Learning from Mutations in a Nanobody Against Si:ch73-211l13.2

The target is Si:ch73-211l13.2 from Nothobranchius, possibly one domain of the full protein.

Target sequence: MEGTSASTTLDRKNISNTAPRKAGKARCKWTDDEVKAVERHLLHFITSCKVPDKKECDSCIQAELAALKGRDWVAVKYYIHNRILTLKRKMNK
Starting nanobody, numbered sequentially from its first residue: EVQLVESGGGLVQTGDSLRLSCAASGSSSHLYPFAWFRQAPGKQRELVARVFSPDNIKYADFAKVRFTISRDTAKQTVYLQMSSLRPEDTAVYYCAVADRLGKYWGQGTQVTVSS

Co-folded model of the target and the binder:
């Protein structure tokens, strides 16, 4: 059995700071096609104010490869989170 | 588009209870988030209570003990149960919901609490 080596290191996750790549542009706009694609699969997360996990985001991307080809699961998660924050602001005024 | 109609307001006395209803109709039966607001004469509209999800409910400080917000999904109706009413609760009460496109308000129902 094996198992060893320290450096082996659990190369796995725990990459702790998976920092997103540097945010290049401060206002990376989502296109209408991207928004429609995300809403077809994840709208209920927005309306229930729940942030989807990686698996849920990946399933959306896999189902919408053409529309979401420039987005990874972190981008989808942040988009949903931002839409939730926008709803919260609407309900505070 | 969502249409909201409030009801249940009226004239009551200090100490009374009153239950406001907000009937929703229109395109969606999943009306999260939703809220009640109120506006007294000469004052700005203020939040009374809001629900973002069944596990995420917020009350204004004046409402935390005396008011309860709830929803009956089968009837598409949102409620505000008010108890121990005081004259300073006199206001027009509005329900509200929001979606991506906007925020929707009912016409309001008047609650007047006399001494």
């Amino acid at each position: 059995m094996e198992g060893t080596s320290a450096s082996t290191t659990l190369d796995r996750k725990n990459i702790s700071n998976t920092a997103p790549r540097k945010a290049g542009k401060a206002r990376c706009k989502w296109t209408d096609d991207e928004v429609k694609a995300v809403e077809r699969h994840l709208l209920h997360f927005i309306t229930s104010c729940k942030v989807p996990d990686k698996k849920e985001c990946d399933s959306c991307i896999q189902a919408e490869l053409a529309a979401l080809k420039g987005r990874d699961w972190v981008a989808v998660k942040y988009y949903i989170h931002n839409r939730i924050l926008t709803l919260k602001r609407k309900m505070n005024k | 588009e969502v249409q909201l109609v409030e009801s249940g307001g009226g004239l009551v006395q200090t100490g009374d209870s009153l239950r406001l209803s907000c009937a929703a109709s229109g395109s969606s039966s999943h009306l999260y988030p939703f809220a009640w607001f109120r506006q007294a004469p000469g004052k700005q509209r203020e939040l009374v209570a809001r629900v973002f999800s069944p596990d995420n409910i917020k009350y204004a400080d004046f409402a935390k003990v005396r008011f309860t917000i709830s929803r009956d999904t089968a009837k598409q109706t949102v409620y505000l149960q008010m108890s121990s009413l005081r004259p300073e609760d006199t206001a027009v009460y509005y329900c509200a919901v929001a979606d991506r496109l906007g925020k929707y308000w009912g016409q309001g129902t008047q609650v007047t609490v006399s001494s």

Every structure and every verdict on binding below was computed by structure prediction, not measured in a laboratory.

The first trial made two mutations in CDR3, D99L and R100L. Together they were predicted to bind worse, so the starting design remained the current lead. It had no reliably modelled placement on the target, and neither did the variant, so contacts cannot explain the result. Both mutations swapped a charged side chain for a greasy one, and losing those charges may have hurt.

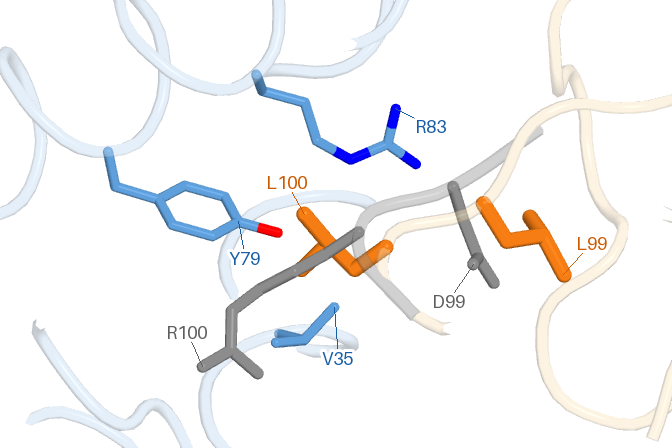
Close-up of D99L and R100L, with the old side chains in gray, the new ones in orange, and target residues Val35, Tyr79 and Arg83 in blue. Throughout, dashed lines are the polar contacts of just the one model drawn; the text goes by what most predictions agree on, which may be fewer bonds.

The second trial paired A96P with K103E, again in CDR3. Predicted binding was reduced, and the pair was dropped. Proline stiffens a backbone, which may have disturbed the loop, while K103E reversed a charge. With no dependable pose before or after, the two effects cannot be separated.

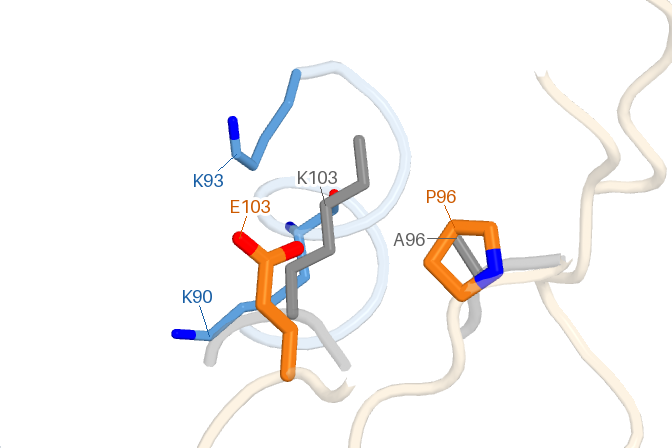
Close-up of A96P and K103E, with target residues Lys90 and Lys93.

Trial three tested a single CDR1 mutation, Y32A. Predicted binding was essentially unchanged, so the current lead stayed as it was. Removing a large aromatic ring at no predicted cost suggests that Tyr32 was contributing little, although the binder's position was still too uncertain to show why.

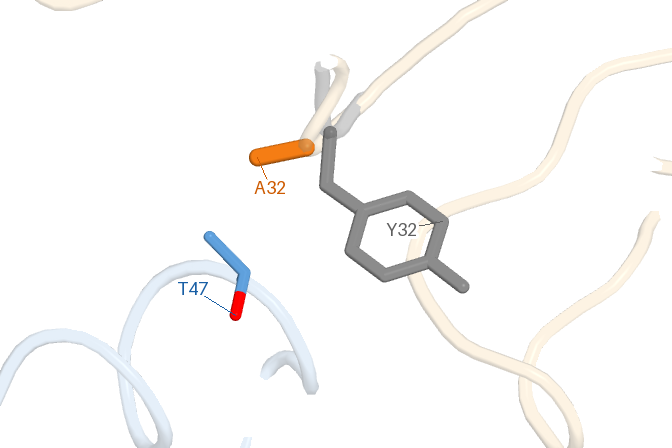
Close-up of Y32A, with target residue Thr47.

In the fourth trial, CDR3 received A98T and D99E. The combination was predicted to be damaging and was not kept. D99E preserves the negative charge, so charge loss cannot be the reason here. Both new side chains are larger, and the added size may have fitted poorly, but no trustworthy contacts were available to check this.

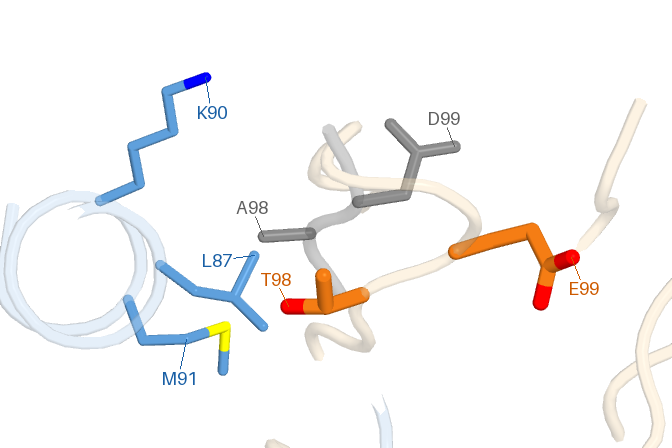
Close-up of A98T and D99E, with target residues Leu87, Lys90 and Met91.

Trial five changed only position 96 in CDR3, with A96L. It was predicted to bind worse, and the lead kept Ala96. Because this mutation stood alone, the loss belongs to it. Leucine is much bulkier than alanine, so a lack of room is a reasonable inference, though the modelled poses were too unsure to confirm it.

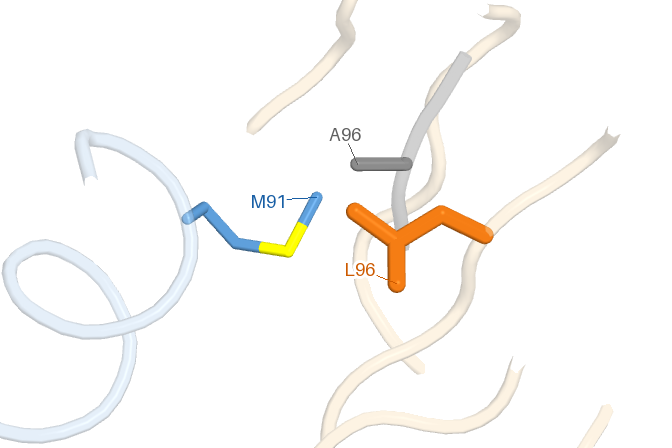
Close-up of A96L, with target residue Met91.

The sixth trial combined A98I and R100Y in CDR3. Predicted binding was reduced, and neither mutation was carried forward. One change added bulk at position 98 and the other removed a positive charge at position 100. Either might be responsible, and no firm pose existed to tell them apart.

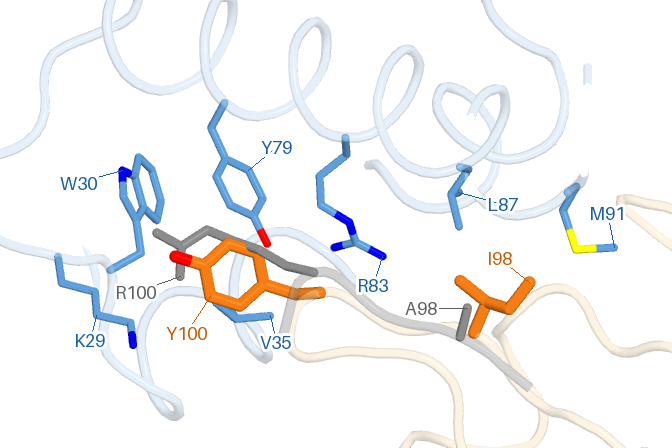
Close-up of A98I and R100Y, with target residues Lys29, Trp30, Val35, Tyr79, Arg83, Leu87 and Met91.

Trial seven reached into two loops, with P33L in CDR1 and G102R in CDR3. The pair was predicted to be damaging, leaving the current lead in place. Arginine brings both size and positive charge where glycine had no side chain, which may have been unwelcome. The contacts remained unresolved, so P33L cannot be cleared or blamed.

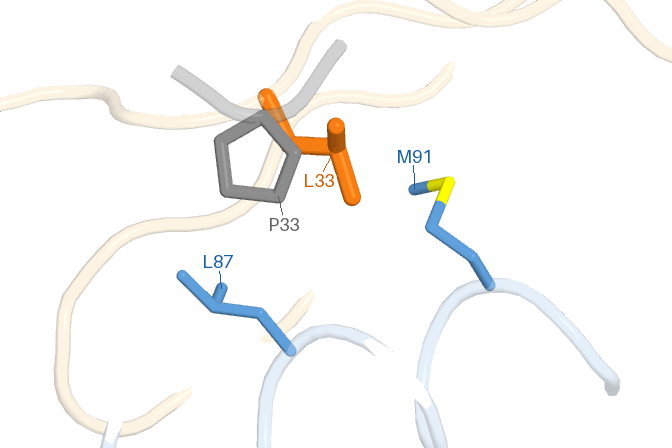
Close-up of P33L, with target residues Leu87 and Met91.

Trial eight placed two aromatic residues in CDR3, V97F and D99Y. They were predicted to bind worse and were set aside. Two large rings may have been more than the loop could accommodate, and D99Y also discarded a negative charge. Again, the modelling gave no secure interface from which to judge.

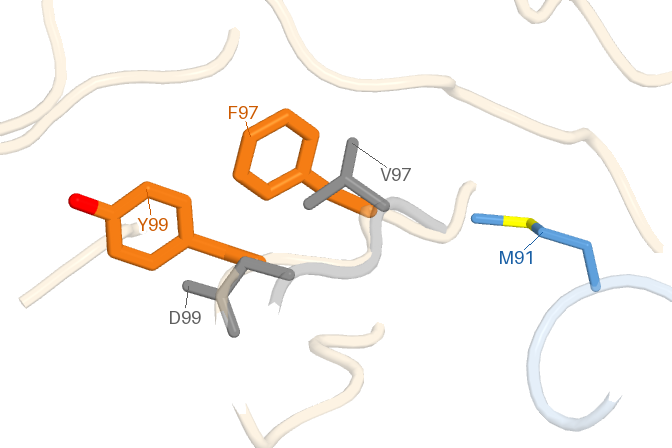
Close-up of V97F and D99Y, with target residue Met91.

The ninth trial changed neighbouring CDR1 residues, Y32L and P33V. Predicted binding improved, and both mutations entered the current lead. A confident pose now appeared: the binder's Leu32 lay against target Leu43 and Leu87, and its Val33 against target Leu87 and Met91. Nonpolar side chains probably suit this nonpolar patch, although the trial does not show how much each one gave.

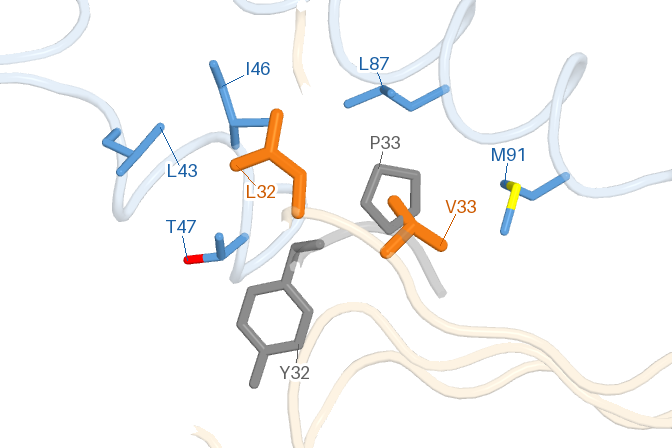
Close-up of Y32L and P33V, with target residues Leu43, Ile46, Thr47, Leu87 and Met91.

Trial ten joined N56R in CDR2 to A96V in CDR3. Predicted binding was strongly reduced, and the lead was retained. Before the change, the binder's Asn56 rested against target Cys49 and its Ala96 just grazed target Met91; afterwards the confident pose was gone. Both replacements are larger, so crowding is a plausible cause.

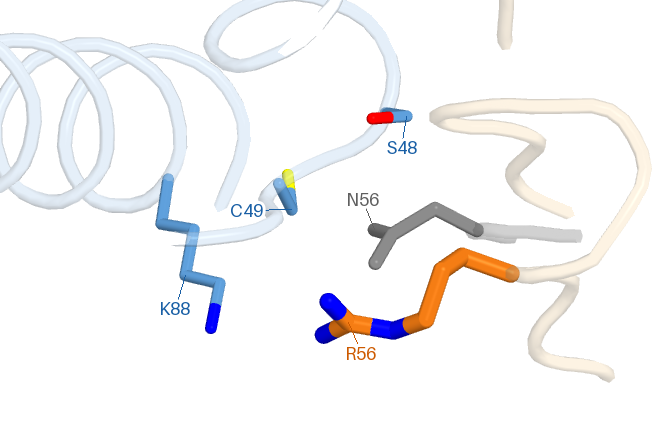
Close-up of N56R, with target residues Ser48, Cys49 and Lys88.

Trial eleven coupled V33L in CDR1 with R100L in CDR3. The result was predicted to be severely damaging, and the lead did not change. Val33 had been touching target Leu87 and Met91, while Arg100 lay along target Val35 and formed a salt bridge with target Glu39. Leucine cannot make that salt bridge, which may account for part of the loss. The share due to V33L is unknown.

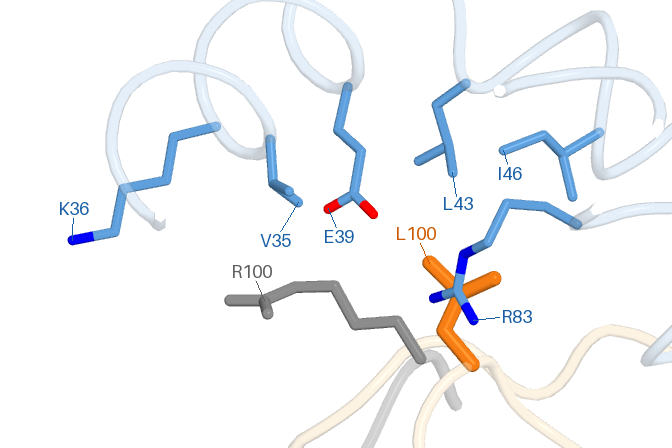
Close-up of R100L, with target residues Val35, Lys36, Glu39, Leu43, Ile46 and Arg83.

The twelfth trial made one CDR3 mutation, V97T. It was predicted to be advantageous and became part of the current lead. Residue 97 itself only skimmed target Met91, before and after. Elsewhere, the binder's Ala35 now met target Met91, Asn56 gained a side-chain hydrogen bond to the backbone of target Ser48, and Ala98 moved from target Met91 to Lys90. The gain may come from this small resettling, since Thr97's own contact does not explain it.

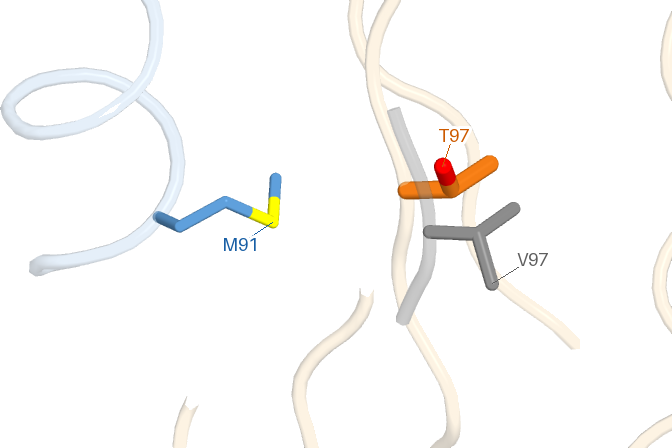
Close-up of V97T, with target residue Met91.

Trial thirteen tested S53Y in CDR2 with D99N in CDR3. Predicted binding was much worse, and both were discarded. Ser53 had nestled against target Thr47, with its side chain hydrogen-bonded to that residue's backbone, while the backbone of Asp99 was hydrogen-bonded to target Lys90. The confident pose vanished. Tyrosine is far larger than serine and may not have fitted, but D99N could also have contributed.

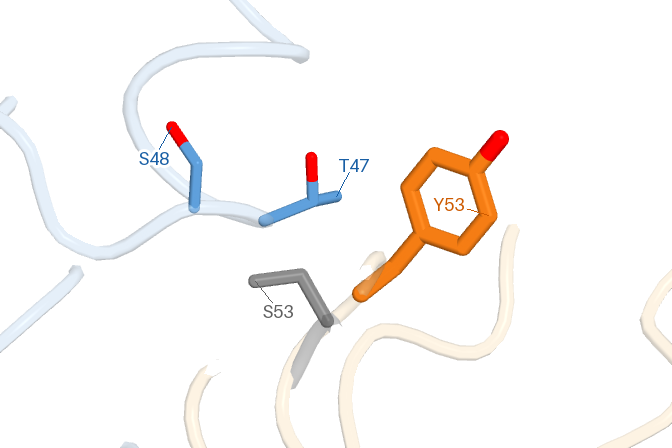
Close-up of S53Y, with target residues Thr47 and Ser48.

The fourteenth trial combined N56A in CDR2 with L101D in CDR3. Predicted binding improved, and both mutations were carried forward. Ala56 gave up the side-chain hydrogen bond to target Ser48 but sat snugly against target Ser48 and Cys49. Leu101 had only brushed target Lys90, and Asp101 made no lasting contact. Two like-charge approaches also appeared, binder Arg50 to target Lys88 and binder Arg100 to target Arg83. The contacts therefore do not clearly explain the gain, though an acidic residue may suit such basic surroundings.

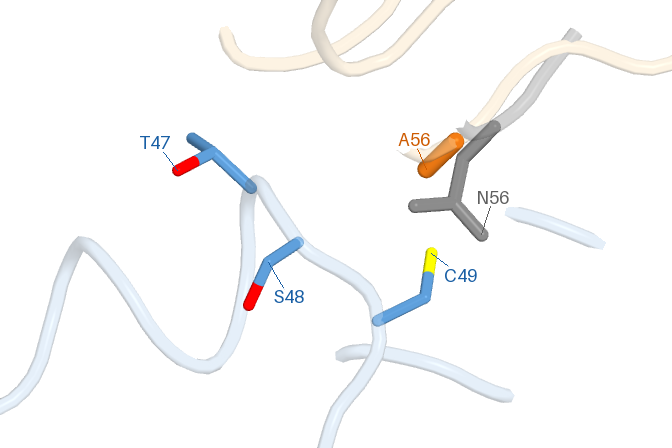
Close-up of N56A, with target residues Thr47, Ser48 and Cys49.

Trial fifteen set F52L in CDR2 beside G102K in CDR3. The pair was predicted to be badly damaging, and the lead held. Phe52 had spanned target Thr47, Cys49, Leu87 and Lys88; Leu52 kept only the first two. Lys102, like Gly102, came only marginally near target Lys90. The smaller, non-aromatic side chain probably covered too little surface, though the extra positive charge may have hurt as well.

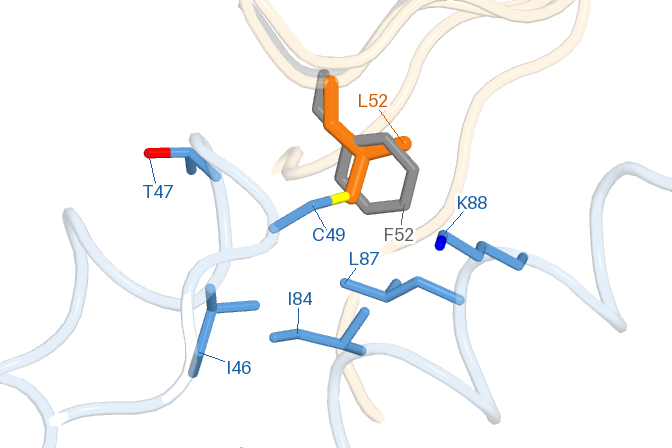
Close-up of F52L from the trial with G102K, with target residues Ile46, Thr47, Cys49, Ile84, Leu87 and Lys88.

Trial sixteen put F52L together with R100G in CDR3. Predicted binding fell sharply, and the lead again stood. Besides Phe52's broad contact, the lead had Arg100 in a salt bridge with target Asp32 and lying against target Val35 and Arg83. No confident pose survived. Glycine has no side chain to replace any of Arg100's contacts, a likely but not isolated cause.

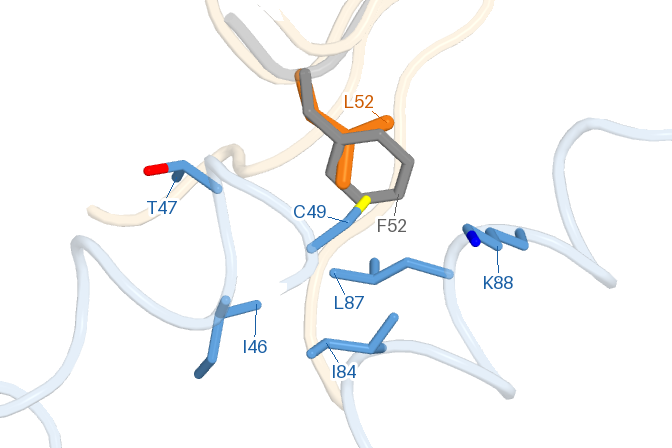
Close-up of F52L from the trial with R100G, with target residues Ile46, Thr47, Cys49, Ile84, Leu87 and Lys88.

The overall best is therefore the design from trial fourteen, carrying Y32L, P33V, N56A, V97T and L101D. It is predicted to bind far better than the start, through a confidently modelled interface.

Best nanobody: EVQLVESGGGLVQTGDSLRLSCAASGSSSHLLVFAWFRQAPGKQRELVARVFSPDAIKYADFAKVRFTISRDTAKQTVYLQMSSLRPEDTAVYYCATADRDGKYWGQGTQVTVSS

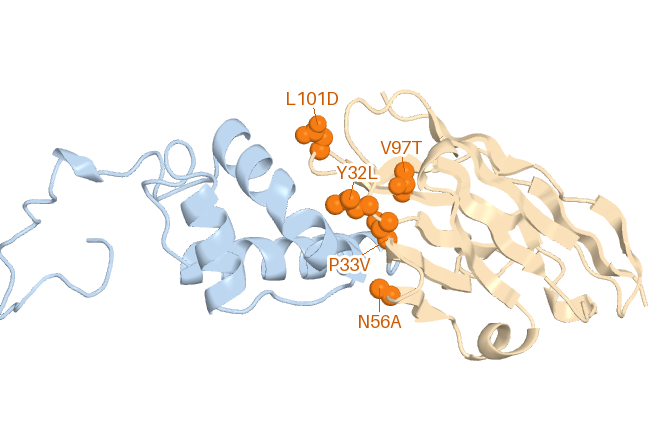
The whole complex, with the target in pale blue, the binder in pale orange, and the side chains that differ from the start as orange spheres.

What does this target want from a binder? In CDR1, the predictions favor nonpolar side chains at positions 32 and 33, facing target Leu43, Ile46, Leu87 and Met91. Leu32 and Val33 arrived together, so their shares are unknown. Leucine at 33 fared worse both times, but always with a second mutation.

In CDR2, they favor a large aromatic at 52, where leucine twice accompanied a steep loss, and small residues at 53 and 56, beside target Thr47, Ser48 and Cys49.

In CDR3, alanine suits position 96: leucine failed there alone, and proline and valine failed in pairs. Small Ala98 and the original Asp99 also look worth keeping, though their replacements were only tested in pairs. Threonine is preferred to valine at 97, on direct evidence. Arg100 offers a positive charge to target Asp32, and every replacement came with a loss, always in company. Lys103 hydrogen-bonds through its side chain to the backbones of target Lys90 and Lys93, so it too is best left alone.

What to avoid, on these predictions, is bulk at the small positions, loss of the charge at 100, and added positive charge at 102, near the target's lysines. That last caution is tentative, because arginine and lysine there were never tested alone.